# Substitutions in a minibinder against prolyl-tRNA synthetase associated domain-containing protein 1

The site on prolyl-tRNA synthetase associated domain-containing protein 1 posed a mixed chemical problem. Its aromatic rings lay among acidic and basic side chains, so a binder had to cover nonpolar surface while accommodating charges of both signs. Every structure and effect on binding described here came from computation, not experiment.

Target sequence: MAGDLRQELLAYLHELDIRPVCAEHPEVFTVEEMMPHVQHLGGAHSKNLFLKDKKKKGLWLVSVLHDRQVNLNDLAKKLNLGSGNLRFADEASMLEKLKVGQGCATPLALFCDRGDVQFVLDAQFLEGGYERVYFHPMTNAATLGMTPQEFVTFLKKTGHDPIIIHFD

Starting minibinder, 82 residues: SLVTIEPQPGDTPADRRLRRKMQRAYRAFVRLLRRMGVEEDQIEEAARAIARGPERPAPEHQRHMLRVLANYGLFNALPLRQ

In silico complex, binder last:
Amino acid sequence: MAGDLRQELLAYLHELDIRPVCAEHPEVFTVEEMMPHVQHLGGAHSKNLFLKDKKKKGLWLVSVLHDRQVNLNDLAKKLNLGSGNLRFADEASMLEKLKVGQGCATPLALFCDRGDVQFVLDAQFLEGGYERVYFHPMTNAATLGMTPQEFVTFLKKTGHDPIIIHFD
Amino acid sequence: SLVTIEPQPGDTPADRRLRRKMQRAYRAFVRLLRRMGVEEDQIEEAARAIARGPERPAPEHQRHMLRVLANYGLFNALPLRQ
Repeated sequence: MAGDLRQELLAYLHELDIRPVCAEHPEVFTVEEMMPHVQHLGGAHSKNLFLKDKKKKGLWLVSVLHDRQVNLNDLAKKLNLGSGNLRFADEASMLEKLKVGQGCATPLALFCDRGDVQFVLDAQFLEGGYERVYFHPMTNAATLGMTPQEFVTFLKKTGHDPIIIHFD
Repeated sequence: SLVTIEPQPGDTPADRRLRRKMQRAYRAFVRLLRRMGVEEDQIEEAARAIARGPERPAPEHQRHMLRVLANYGLFNALPLRQ
């Protein structure tokens, strides 16, 4: 259940000595809905796409700065996939692999993934000099922040090496 | 068909206003998906999901439309509101 998974995430972070900040807010489904609630929190805010390869069985999670414009065909080229092969994955796949539903896509859910999801990260999260990076903590009614180094530590412990992409 | 958001015989002024708001949000969403490079068959799937509502729209169908839109475009999709 989503509430139980948030507590599991927090325990997972605690075992890594990660001290996150967390803001509660109403459920948000778009960046435009989210930003009024979180923009006072310094750092990098995100948007997160859960995609699949049209021809292969690959699943992709993509995290970019909240104000990036993303074209799926351009992204596919950068990932050495065929143009037109990336599309949004369905909710059933996201629930199966990441245990979260619509509006809740997050790299923090990668602690649930057993190596089935490839993670793509906007280089600016690591290179932009931000104090914190922000993602949903298994619910779109909250936003959780940690340092970029804490985030790298988290990803490594989940067994995910991000593919770093420069979108700018 | 998009019967839930298209004008219907017997619509009240409130029905017409709600349908116009939903149509505007739908068109903005389709433009966003096209800019992102989403293929037309996925856009058509979203349209069919939205069209499954009753002929007379109600506030719960706005939430349904929003949830369908969230599956495809969390980043700039307009929320359905008055």

Each round made two substitutions in the parent, the best binder up to that point, and was judged against it.

1. Binder Arg67, which rested on target Phe29 from helix 3, went to Ala, and loop residue Asn76, which had no lasting contact, went to Ser. Predicted affinity was essentially unchanged, and the parent was kept. Ala67 still met Phe29, while Ser76 grazed target Glu32. The long arginine side chain seemed dispensable in this background.

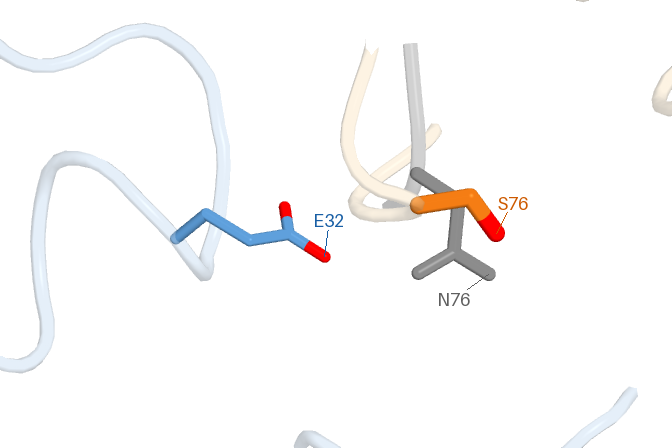
Asn76 to Ser near target Glu32, with the old side chain in gray, the new one in orange and the target in blue. The close-ups each come from a single predicted structure, whose polar contacts are dashed; only those that persist from model to model count as bonds in the text.

2. The substitutions were Leu74 to Pro and Phe75 to His, in the loop after helix 3. Leu74 had brushed target Phe29, and Phe75 had lain against target Val31, Lys47 and Asn48. The variant ranked about level and was not adopted. Pro74 met Lys47, and His75 made a backbone hydrogen bond with Asn48 and touched target Gly103 and Ala105. Binder Tyr72 left target Phe88, so gains and losses may have cancelled.

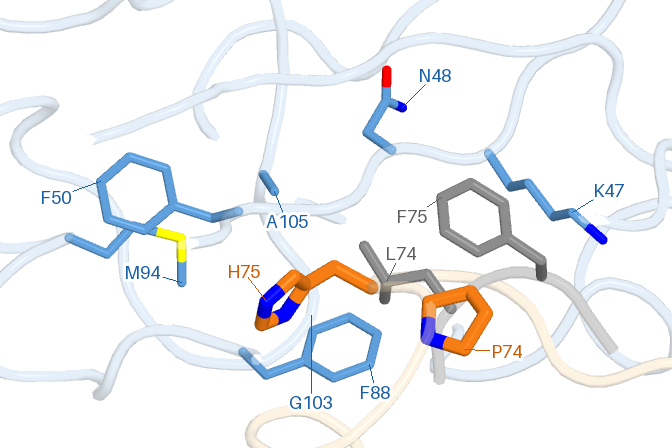
Phe75 to His and Leu74 to Pro near target Lys47, Asn48, Gly103 and Ala105, with the old binder laid onto the new pose.

3. Val38, a loop residue against target Phe88, became Ala, while Phe75, against target Val31, Lys47 and Asn48, became Val. Predicted affinity fell sharply, and the parent stood. The variant could not be placed reliably on the target, leaving its contacts unknown. Shrinking two nonpolar side chains at once plausibly removed too much packing.

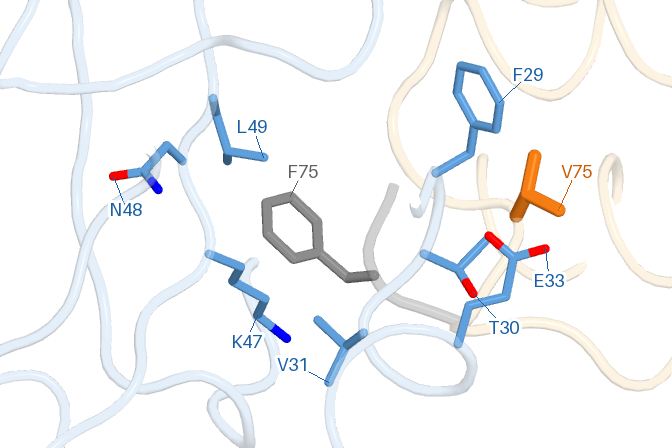
Phe75 to Val near target Val31, Lys47 and Asn48, with the variant laid onto the parent's pose.

4. Binder Asn71, touching target Gln102 from helix 3, was changed to His, and Leu74, at the edge of target Phe29, to Ala. The design ranked better and became the parent. His71 hydrogen-bonded to the backbone of target Ala89 and fitted against Glu91, Met94 and Gln102. Ala74 had no persistent contact, and binder Phe75 stopped packing against target Val31. The imidazole, offering both a flat face and polar nitrogens, was the likelier contributor, although it was not tested alone.

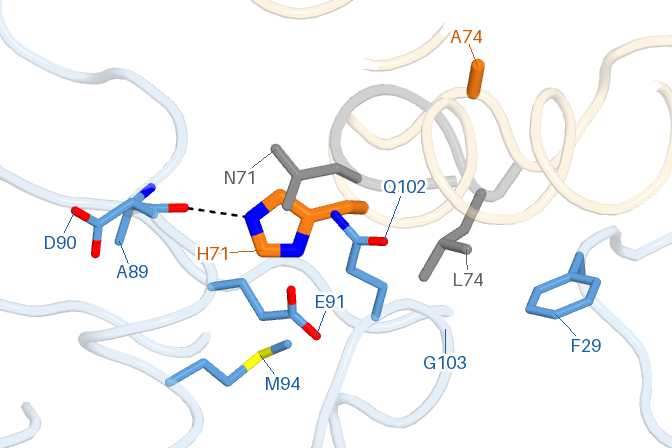
Asn71 to His and Leu74 to Ala, with target Phe29, Ala89, Glu91, Met94 and Gln102.

5. Arg67 to Leu was paired with Asn76 to Asp. In this parent, Arg67 lay against target Phe29 and Gln102, and Asn76 hydrogen-bonded to target Lys47. Predicted affinity decreased, so neither was retained. Leu67 kept both contacts, but Asp76 only skimmed target Lys47 and Gln69. Binder Arg63 gained a salt bridge to target Glu27 while losing its hold on that residue's backbone, Phe29 and Glu33, a rearrangement that may explain the decline.

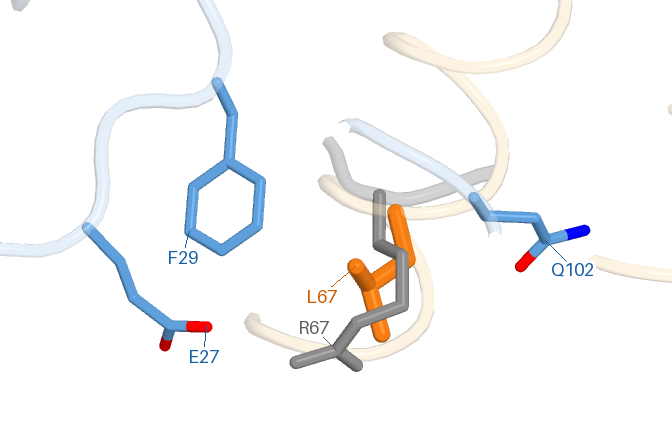
Arg67 to Leu beside target Glu27, Phe29 and Gln102.

6. Asp41 in helix 2, salt-bridged to target Arg87, went to Gln. Phe75, which now shared a backbone hydrogen bond with target Val31 and touched Lys47, Asn48 and Leu49, went to Tyr. This pair ranked worse and was dropped. Gln41 found no regular partner, though binder Glu45 took up Arg87. Tyr75 kept the backbone bond and Lys47 but traded Asn48 and Leu49 for packing on target Phe29, Thr30 and Val31. Either the lost charge or the displaced ring could have been responsible.

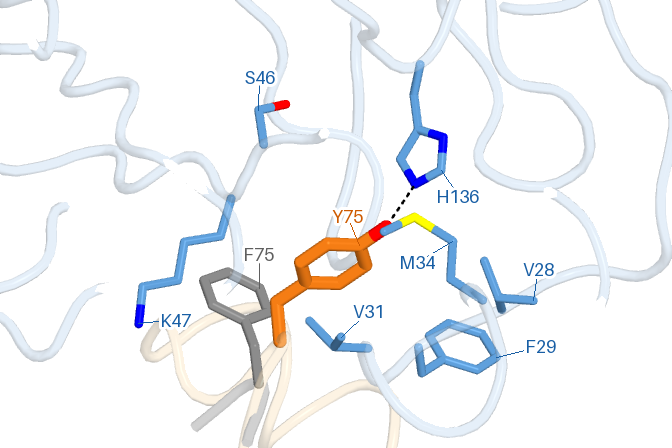
Phe75 to Tyr among target Phe29, Val31 and Lys47.

7. Loop residue Glu39, which formed salt bridges with target Lys54 and Arg87, became Leu, and Asn76, hydrogen-bonded to target Lys47, became Phe. Predicted affinity was far lower, leaving the parent in place. Leu39 only grazed target Gly84 and Arg87, Phe76 made no lasting contact, and binder Phe75 lost target Leu49. Nonpolar side chains apparently could not replace polar partners for these basic residues.

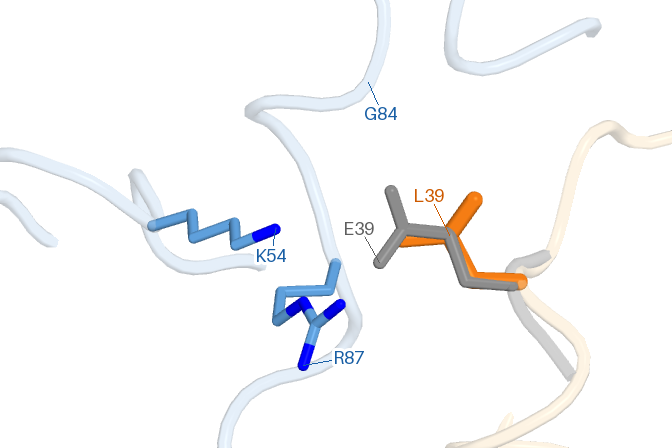
Glu39 to Leu near target Lys54, Gly84 and Arg87.

8. Helix 3 received Leu66 to Val and Arg67 to Ala. Both old residues had touched target Phe29, and Arg67 also reached target Gln102. Predicted affinity fell, and the variant was set aside. Both positions still met Phe29, but the Gln102 contact went, as did the polar links from binder Arg63 to target Glu27 and Glu33 and from binder Asn76 to target Lys47. The tolerance of Ala67 in round 1 cast suspicion on Val66, although Arg67 had more to lose in this parent.

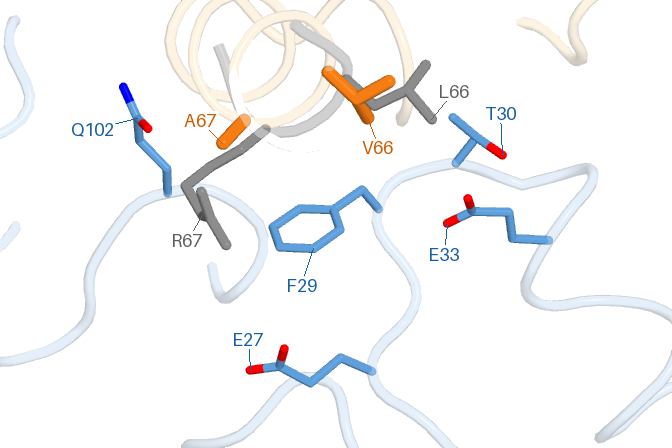
Leu66 to Val and Arg67 to Ala, with target Glu27, Phe29, Glu33 and Gln102.

9. The binder's own Phe29, in helix 1 and without a stable target contact, went to Ala, and Asn76, hydrogen-bonded to target Lys47, went to Asp. Predicted affinity rose greatly, and both were carried forward. Asp76 formed a salt bridge with Lys47, while Ala29 stayed out of the interface. A charged pair in place of a neutral hydrogen bond was a plausible cause. However, Asp76 had formed no such bridge alongside Leu67 in round 5, so context seemed to matter, and Ala29 may have helped indirectly.

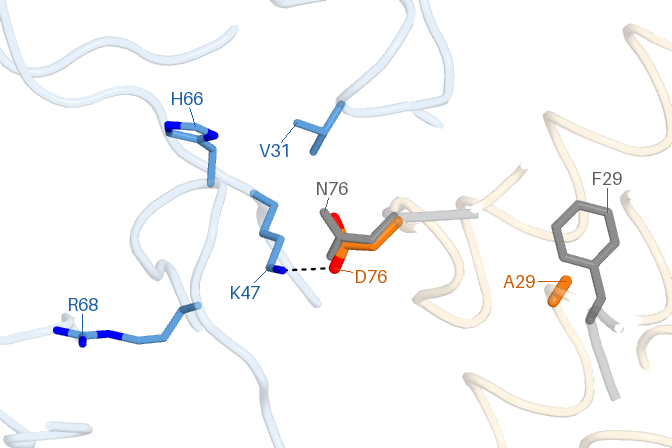
Binder Asn76 to Asp and Phe29 to Ala, with target Val31, Lys47, His66 and Arg68.

10. His71 to Phe came with Asp76 to Asn. His71 had bonded to the target's Ala89 backbone amid Glu91, Met94 and Gln102, and Asp76 had paired with target Lys47. The result ranked far worse and was discarded. Phe71 touched the same residues plus target Asp90 but made no hydrogen bond, and Asn76 lay against target Val31. Extra packing probably did not repay the lost polar interactions.

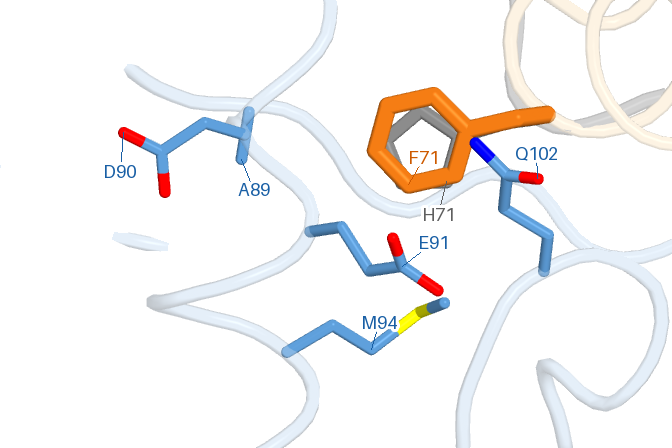
His71 to Phe among target Ala89, Asp90, Glu91, Met94 and Gln102.

11. Gln42 in helix 2 went to Val, and Tyr72 in helix 3 to Glu. Both had rested on target Phe88, with Gln42 also hydrogen-bonding to its backbone and touching target Arg87. Predicted affinity decreased steeply, and the parent remained. No dependable binding pose emerged. Valine has no side-chain hydrogen-bonding group and glutamate is a poor cover for an aromatic ring, so either could have unsettled this patch.

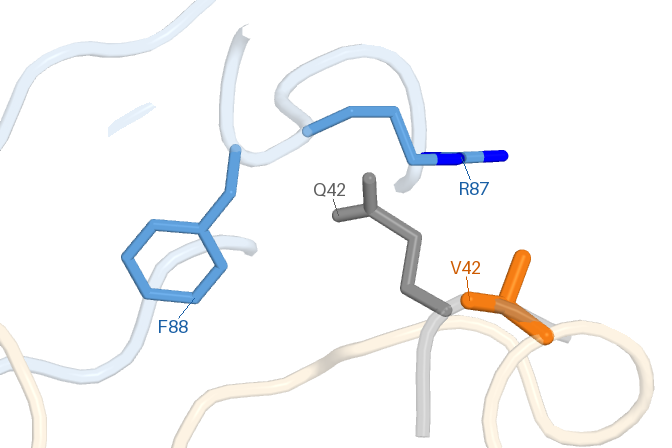
Gln42 to Val beside target Arg87 and Phe88.

12. Leu66, on target Phe29, became Asn. Arg67, which touched target Phe29 and Gln102 and now formed a salt bridge with Glu27, became Glu. With much lower predicted affinity, the variant was rejected. Asn66 moved to target Thr30, Glu67 kept only Phe29, and binder Arg63 lost its bonds to target Glu27 and Glu33. Reduced nonpolar cover and repulsion from this acidic loop were both likely costs.

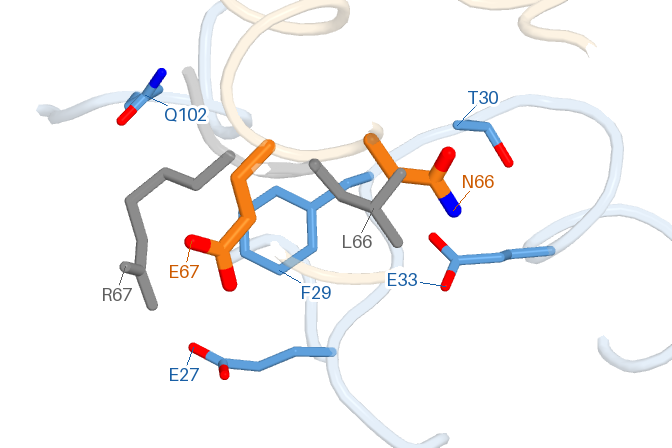
Leu66 to Asn and Arg67 to Glu, with target Glu27, Phe29, Thr30 and Glu33.

13. Gln42 to Glu was combined with Leu66 to Ala. Gln42 had engaged target Arg87 and Phe88, including the latter's backbone, and Leu66 had covered target Phe29. The design ranked far worse and went no further. Ala66 still touched Phe29, but Glu42 kept only Arg87, and binder Glu39 lost its salt bridges. Unlike an amide, a carboxylate cannot donate a hydrogen bond, which may explain the lost backbone link, though the smaller Ala66 could also have contributed.

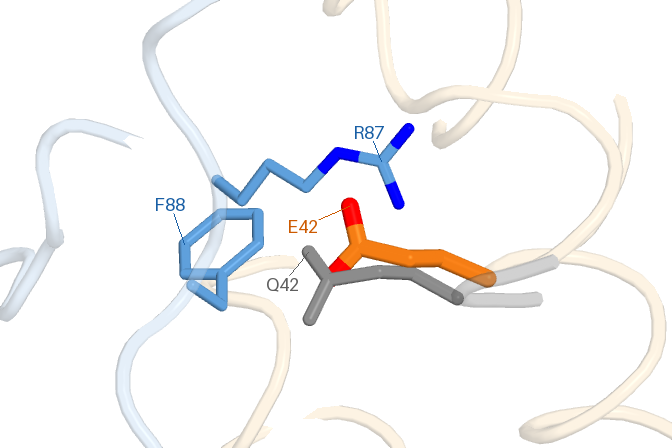
Gln42 to Glu next to target Arg87 and Phe88.

14. Arg63 went to Val and His71 to Arg. From helix 3, Arg63 had bonded to the target's Glu27 backbone, lain on Phe29 and paired with Glu33, while His71 had held target Ala89, Glu91, Met94 and Gln102. Predicted affinity fell heavily, and neither was kept. Val63 had no steady partner, and Arg71 retained only Gln102. Each position gave up both packing and a hydrogen bond, so both probably mattered.

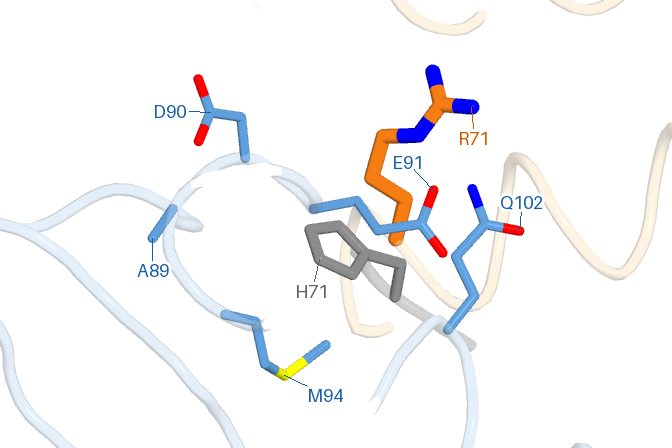
His71 to Arg near target Ala89, Glu91, Met94 and Gln102.

15. Arg67, in contact with target Glu27, Phe29 and Gln102, was changed to Asp, as was loop residue Gly73, which lightly touched target Phe88. The variant ranked far worse than the parent, which stayed. The binder shifted on the target: Asp67 lost contact, Asp73 met target Lys47, Leu66 left target Phe29, and Arg63 lost its polar links. Repulsion near Glu27 or loss of glycine's backbone freedom could have driven the shift.

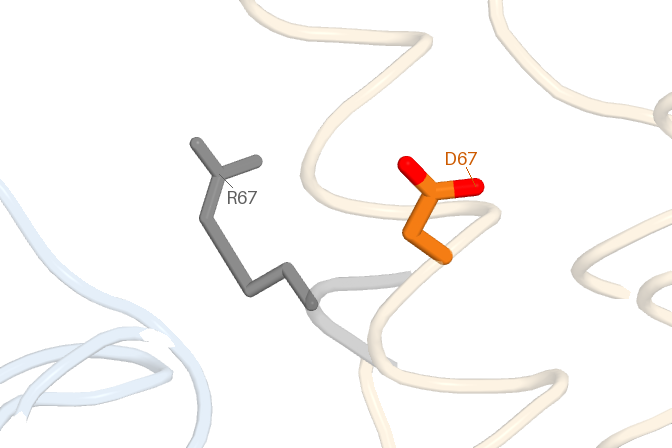
Arg67 to Asp, with the old binder laid onto the new pose and no target residue near enough to draw.

16. Leu33 in helix 1, without a regular target contact, became Met, and Glu39, bridging target Lys54 and Arg87, became Asp. Predicted affinity increased, and both were adopted. Met33 also stayed off the target, and the shorter Asp39 kept only the Lys54 salt bridge. The contacts did not explain the gain.

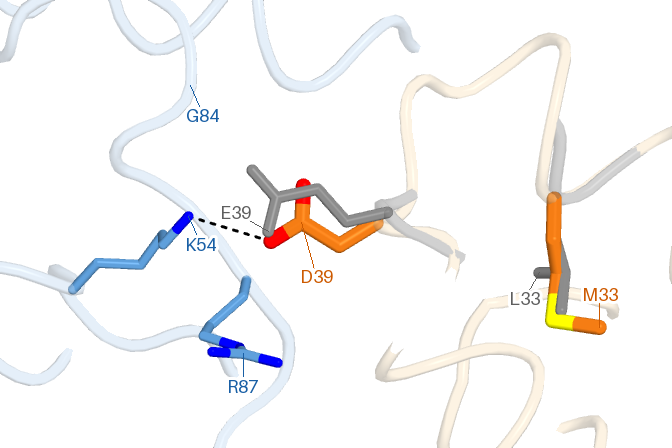
Glu39 to Asp and Leu33 to Met, with target Lys54, Gly84 and Arg87.

The best design was that of round 16, carrying Phe29 to Ala, Leu33 to Met, Glu39 to Asp, Asn71 to His, Leu74 to Ala and Asn76 to Asp. It ranked far better than the start, and its interface was predicted with confidence.

Final sequence: SLVTIEPQPGDTPADRRLRRKMQRAYRAAVRLMRRMGVDEDQIEEAARAIARGPERPAPEHQRHMLRVLAHYGAFDALPLRQ

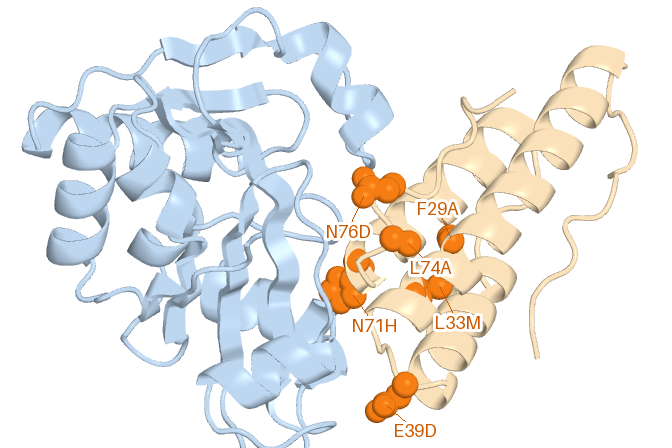
The whole final complex, with the target in pale blue, the binder in pale orange and side chains that differ from the start as orange spheres.

The predictions favored a binder that covered both target rings and matched the charges beside them. Binder Arg63, Leu66, Arg67 and Ala70 gathered around target Phe29, with the arginines also pairing with Glu33 and Glu27. Binder Val38, Gln42 and Tyr72 covered target Phe88. Acidic residues at binder positions 39 and 76 suited target Lys54 and Lys47, and an aromatic ring at 75, phenylalanine in the best design, lay against target Lys47 and Leu49.

They also favored side chains able both to pack and to hydrogen-bond to the target backbone, as Gln42 did at Phe88 and His71 at Ala89, alongside the main-chain bonds made by binder Arg35, Met36 and Phe75. Although substitutions were always judged in pairs, the rankings argued against acids at binder positions 42, 67, 72 and 73, nonpolar residues at 39, 63 and 76, smaller or polar residues at 66, shrinking 38 and 75 together, and replacing His71 with Phe or Arg.